Client: The target is a phosphomannose isomerase type II C-terminal cupin domain from a Candidatus Woesearchaeota archaeon: MKNQDFYSEKRPWGGYTLFADNEQCSVKILEVSGQLSLQSHNYREESWYVVSGKVEVLLGPVFADLDEIKKNLETVELNVGENIFIPVKHIHTMKNLGEKSALILEVSKGEYKEDDIIRYEDIYGRVK

The starting nanobody, numbered sequentially like the target, is: EVQLVESGGGQVETGGSLRLSCQASGSISGFYMMAWFRQRPGKEREFVATIFKSRGSTTYGSSVKGRFTISRDNAKSTVYLQMNSLKPEDTAVYYCYALKKNSGSWGQGTQVTVSS

Predicted complex (target, then binder):
């Protein structure tokens, strides 16, 4: 068994640790204390599996108008052991519902690029 | 576990139309999203169209918008893809996908071939 330090990054909503990133997929554990930006991916699809805690996922179609996006979001609660698939070019976000941070396994397929993510709303001010 | 079976594929000339059906083995009223994806020869699987539960909102890939229409009939447990103004680049295996909490189901796919 190799000893390995995994890359970790802090974010306003919590943070993540990256465990794999190659041509087949990327694998992260997200630690969610707040809420992710309302976002979509141009090139990546994602699966979210709840390792611990409880989250609310919002998922919907892309519209040009933010008000229209928000009116068309489906709400899905996820508890430990539950999962959801997020296709490319779909609006999504996740919010922690518990007192402790939720741990989410994220498996992503597709090309990872800086312009993959489009953020539509971010309570931490990352949308200009 | 819900099974999805696509049908309606086949060969059609450029400019023609086809209607794909995706029959579910059970009720689709609990799925918050149903979609069509396709895999063109030598390409990765790509998004085609999605229909959502709440308002029936739809989203389309840029290459098919205006030509394809997704719809669903909950009473028949069926999702449709109406494909009009077909082009050779629409040649692909088309997959139905249905998503609910704890379950994402793929169909086995149906071949669409658009000839010149």

Consultant: Every structure and effect on binding here comes from computation, not experiment.

Client: Might the nanobody bind more poorly with phenylalanine in place of Thr50 and tyrosine in place of Arg55?

Consultant: Yes, poorer binding is expected. In CDR2, Thr50 hydrogen-bonds to target His90 and Arg55 rests against target Asn72. Phenylalanine cannot make that side-chain bond, but the candidate has no reliable pose to confirm a cause.

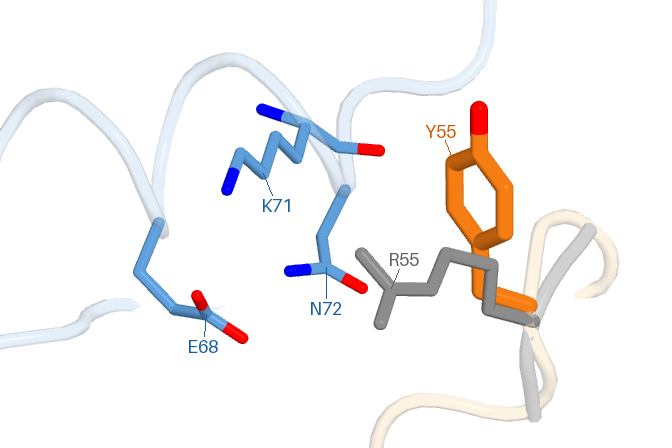
Tyrosine (orange) in place of Arg55 (gray), overlaid on the earlier pose near target Glu68, Lys71 and Asn72 (blue). Each close-up shows one of several predicted models, with close polar atoms joined by dashes; the discussion ignores those that don't recur across predictions.

Client: What do you expect from isoleucine in place of Phe52 and lysine in place of Asn102?

Consultant: Binding is likely impaired. Phe52 in CDR2 covers target Leu59, Gly60, Pro61, Glu74 and His90, while Asn102 in CDR3 hydrogen-bonds to the backbone of target Asn83. Isoleucine may cover less than the ring, though the new arrangement is uncertain.

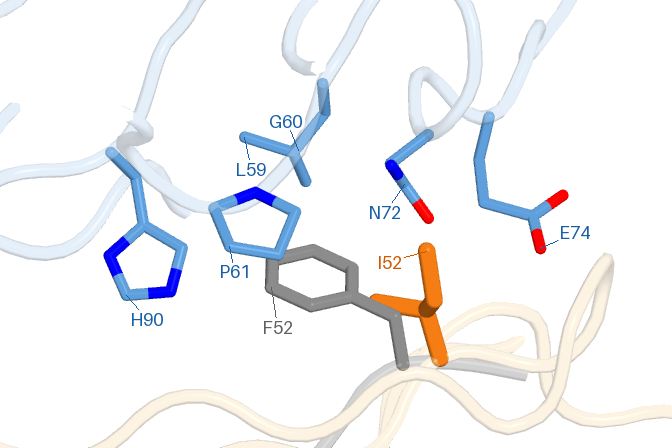
Isoleucine in place of Phe52, with target Leu59, Pro61 and His90.

Client: Is complex formation favoured by glycine in place of Ser54 and phenylalanine in place of Tyr97?

Consultant: It is predicted to be disfavoured. Each swap removes a hydroxyl: Ser54's bonds to target Glu74, whereas Tyr97, in CDR3, simply lies against target Phe85. Losing the bond could matter, but no dependable structure emerges.

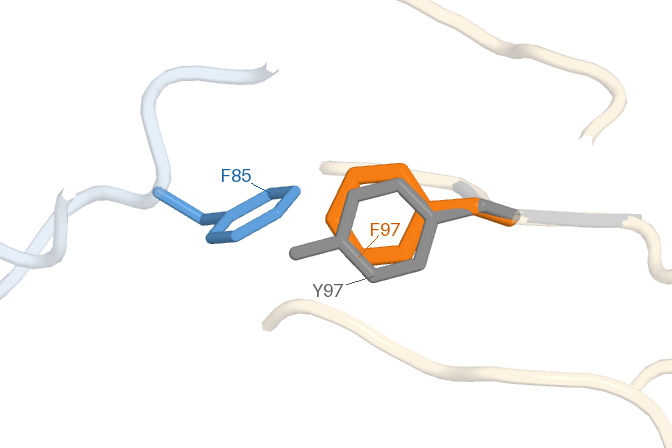
Phenylalanine in place of Tyr97, overlaid on the earlier pose beside target Phe85.

Client: Does the candidate with aspartate in place of Phe52 and tyrosine in place of Leu99 gain binding?

Consultant: No, it should lose binding. Aspartate brings charge to a largely nonpolar patch, and tyrosine enlarges a CDR3 contact with target Phe85. Either might hurt; the pose is unresolved.

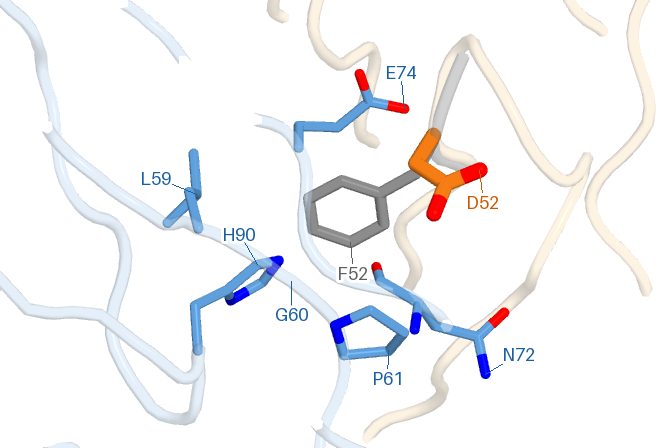
Aspartate in place of Phe52, overlaid on the earlier pose near target Leu59, Pro61 and His90.

Client: What follows from isoleucine in place of Met33 and arginine in place of Lys53?

Consultant: Predicted binding becomes stronger. Arg53 keeps the backbone hydrogen bond to target Glu74 and adds a salt bridge, a plausible benefit, although Phe52 loses touch with that glutamate. In CDR1, Met33 sits against target Pro87, which Ile33 only grazes. Both swaps carry forward.

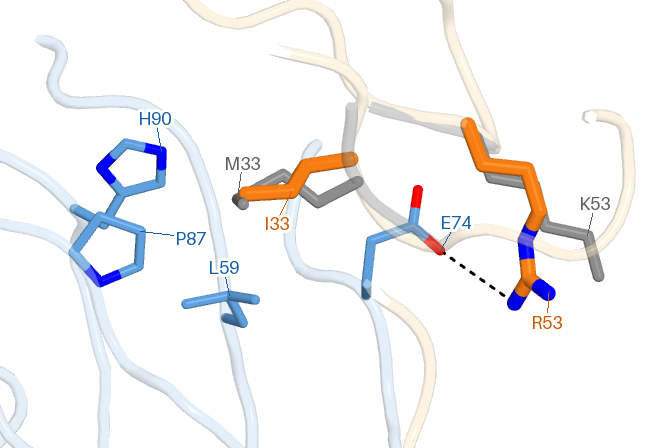
Isoleucine in place of Met33 and arginine in place of Lys53, with target Leu59, Glu74, Pro87 and His90.

Client: Are lysine in place of Ser54 and glycine in place of Ser57 an improvement or a regression?

Consultant: A predicted improvement, so both stay. Lys54 gives up serine's side-chain bond to target Glu74 but keeps the backbone one, lies along target Asn72 and Glu74, and bonds to the backbone of target Leu73. Gly57 loses serine's bond to Asn72 and only brushes target Pro61. Elsewhere, binder Thr59 gains a bond to the backbone of target Lys89. The gains apparently outweigh the losses.

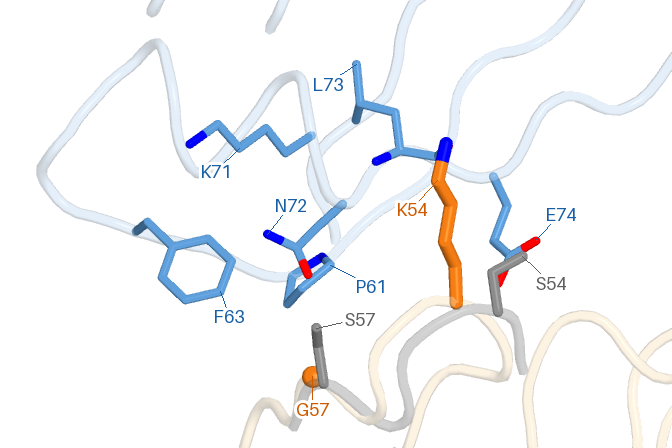
Lysine in place of Ser54 and glycine in place of Ser57, with target Pro61, Asn72, Leu73 and Glu74.

Client: Might tyrosine in place of Ile33 and serine in place of Thr50 weaken binding?

Consultant: Yes, much poorer binding is expected. Tyr33 contacts target His90 more closely than isoleucine does, and both new residues hydrogen-bond to it. However, Ser50 lacks threonine's packing there, and binder Arg53 loses its backbone bond to target Glu74. Extra bonds to His90 may not compensate for a disturbed fit.

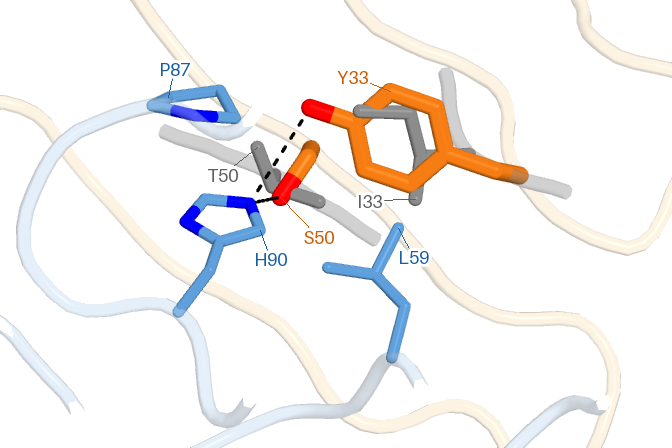
Tyrosine in place of Ile33 and serine in place of Thr50, with target Leu59, Pro87 and His90.

Client: How do tyrosine in place of Phe52 and glycine in place of Arg55 compare with the best design so far?

Consultant: Binding is likely severely impaired. Tyr52 bonds to target His90 and the Gly60 backbone but loses contact with target Leu59. Gly55 gives up most of arginine's contact with target Lys71 and Asn72. Binder Arg53's backbone bond to target Glu74 also disappears, as does binder Glu44's salt bridge to target Lys109, suggesting a wider shift.

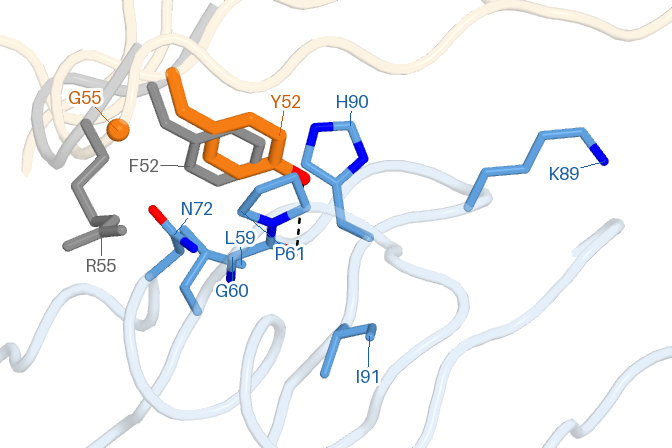
Tyrosine in place of Phe52 and glycine in place of Arg55, with target Leu59, Gly60, Asn72 and His90.

Client: Do asparagine in place of Tyr32 and alanine in place of Asn102 favour the complex?

Consultant: Yes, the predictions favour it, and both are kept. In CDR1, Tyr32 leans on target Glu74 and Val76; Asn32 leaves the valine but hydrogen-bonds to the glutamate, perhaps suiting its charge better. Ala102 preserves asparagine's contact with target Glu82.

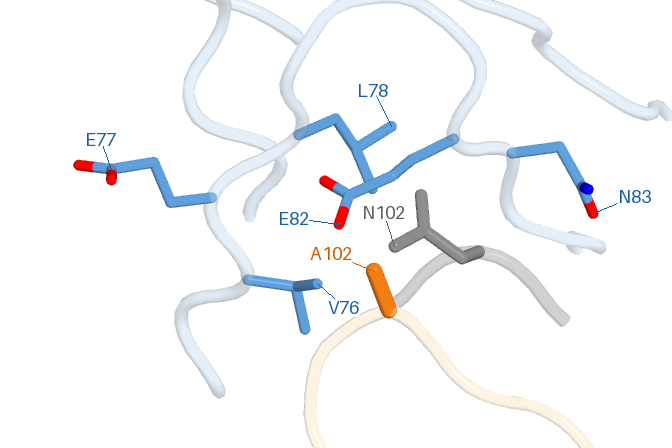
Alanine in place of Asn102 near target Glu82 and Asn83, with the old binder overlaid on the new pose.

Client: Is binding gained with glutamate in place of Lys54 and tryptophan in place of Thr59?

Consultant: No, a large loss is predicted, with no trustworthy pose. Glutamate could repel target Glu74, where Lys54 bonds. Tryptophan may be too bulky for Thr59's spot in CDR2, against target Lys89 and His90.

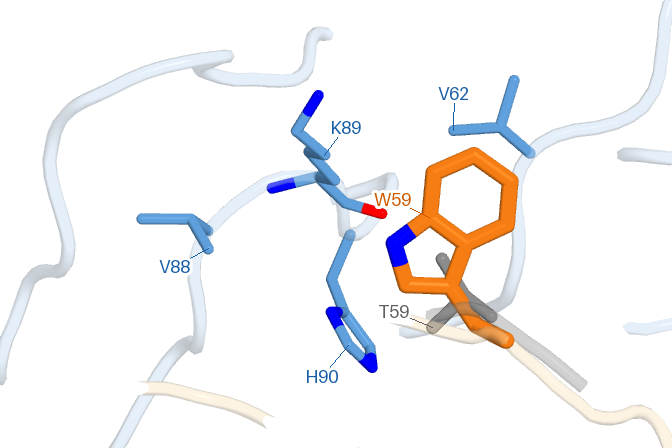
Tryptophan in place of Thr59, with target Val88, Lys89 and His90.

Client: What consequence do leucine in place of Ile33 and glutamine in place of Gly104 have?

Consultant: Binding should become stronger. Leu33 settles against target Leu59, which isoleucine only skims. In CDR3, Gly104 has no lasting contact, whereas Gln104 bonds to both the backbone and side chain of target Asn83. Either could help, despite binder Arg45 and Trp106 leaving target Phe85. Both join the best design so far.

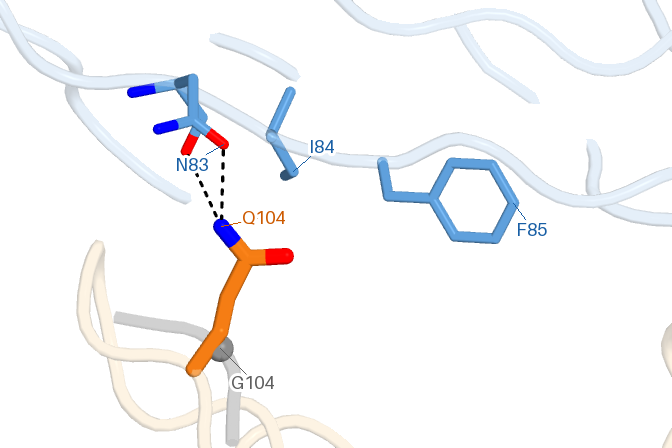
Glutamine in place of Gly104, with target Asn83, Ile84 and Phe85.

Client: Do glutamine in place of Arg55 and tyrosine in place of Thr59 mark an improvement or a regression?

Consultant: A large predicted regression. Arg55's contacts with target Lys71 and Asn72 are at stake, as is Thr59's bond to the target Lys89 backbone. The pose is unreliable, but a second setback with a ring at binder position 59 suggests limited room.

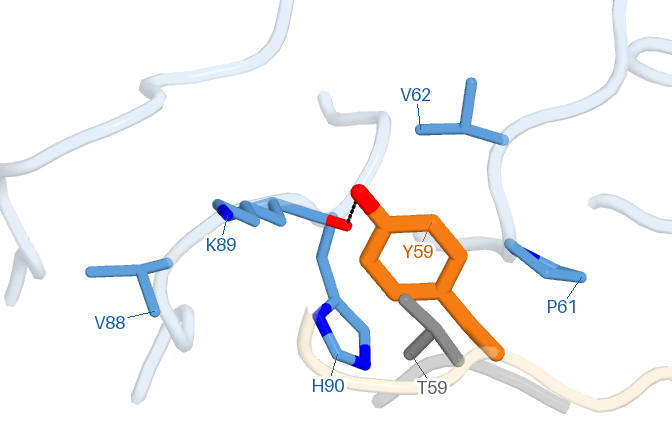
Tyrosine in place of Thr59, with target Pro61, Lys89 and His90.

Client: Might binding suffer with leucine in place of Phe52 and tryptophan in place of Gly57?

Consultant: Yes, it is expected to suffer greatly. Leucine lacks the flat ring that spans target Leu59, Pro61 and His90, and tryptophan may crowd Pro61, which glycine scarcely meets. Without a credible pose, both remain inferences.

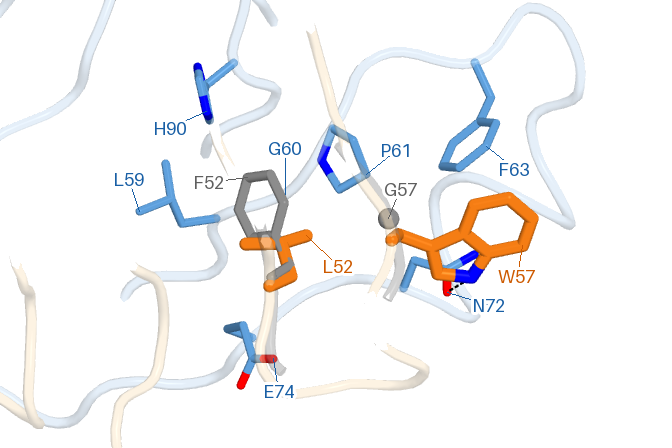
Leucine in place of Phe52 and tryptophan in place of Gly57, with target Leu59, Pro61 and His90.

Client: What is expected of leucine in place of Phe52 with threonine in place of Leu99?

Consultant: Binding is likely far weaker, again with no settled pose. Threonine offers less nonpolar surface to target Ile84, Leu99's current partner. Losing Phe52 is the common thread with the previous candidate, though that swap is never tested alone.

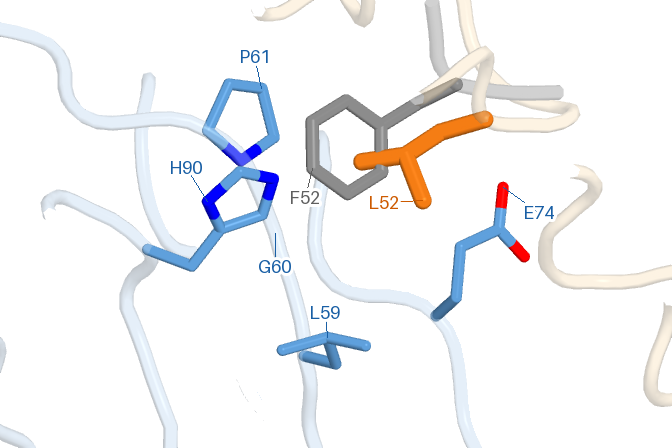
Leucine in place of Phe52, with target Leu59, Gly60, Pro61 and His90.

Client: Is the complex favoured or disfavoured by asparagine in place of Arg55 and glycine in place of Lys101?

Consultant: Neither; predicted binding is about the same, and the swaps are not kept. Asn55 trades arginine's packing on target Lys71 and Asn72 for a hydrogen bond to Asn72, possibly an even exchange. In CDR3, Lys101 by now only grazes target Val76, as does glycine.

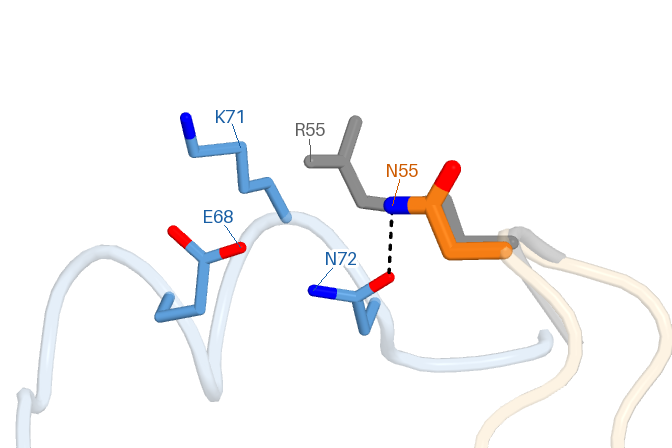
Asparagine in place of Arg55, with target Glu68, Lys71 and Asn72.

Client: Do isoleucine in place of Lys100 and glycine in place of Lys101 bring a gain in binding?

Consultant: No, the expected effect is roughly neutral, so neither is kept. Binder position 100 makes no consistent contact either way, and 101 remains marginal to target Val76, which probably leaves little to change.

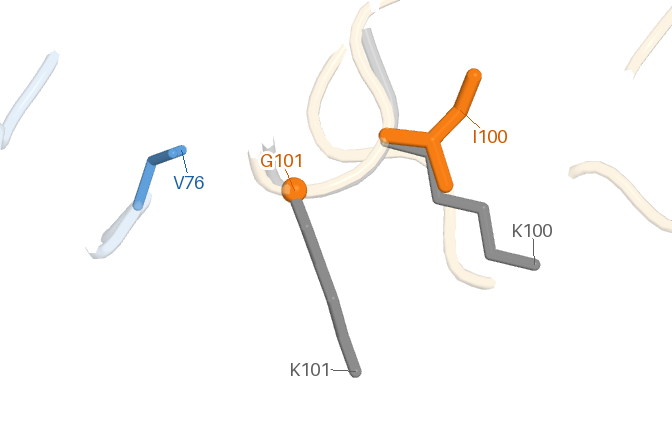
Isoleucine in place of Lys100 and glycine in place of Lys101, with target Val76.

Client: Which design is best overall?

Consultant: The one carrying Asn32, Leu33, Arg53, Lys54, Gly57, Ala102 and Gln104. It has a confidently modelled interface and far better predicted binding than the start: EVQLVESGGGQVETGGSLRLSCQASGSISGFNLMAWFRQRPGKEREFVATIFRKRGGTTYGSSVKGRFTISRDNAKSTVYLQMNSLKPEDTAVYYCYALKKASQSWGQGTQVTVSS

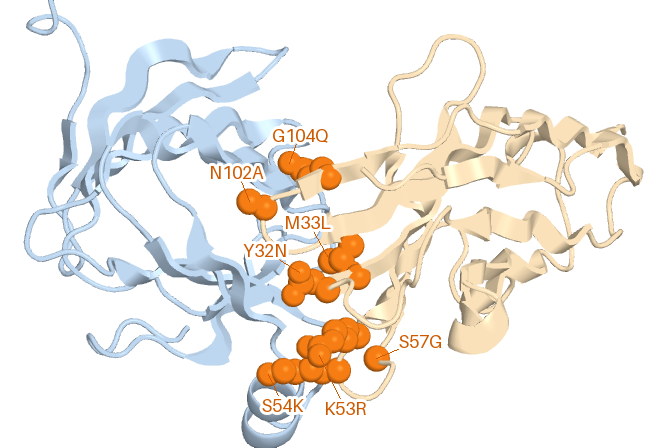
The final complex, with the target pale blue, the binder pale orange and side chains that differ from the start as orange spheres.

Client: What does this target want from a binder?

Consultant: The predictions favour a CDR2-centred interface, with Phe52 across target Leu59, Gly60, Pro61 and His90, and compact threonines at 50 and 59 beside His90. Around target Glu74, they favour a hydrogen-bond donor at 32 and basic residues at 53 and 54 that keep their backbone bonds. Leu33 suits target Leu59, and Gln104 supplies polar partners for target Asn83. Framework Phe37 and Phe47 lie against target Pro87, while binder Glu44 pairs with target Lys109.

Binder positions 100 and 101 look tolerant, and 55 accepts asparagine. The predictions argue against replacing Phe52, putting rings at 33, 50, 57 or 59, or placing an acid at 54. Since every candidate carries two swaps, these single-position preferences remain inferences.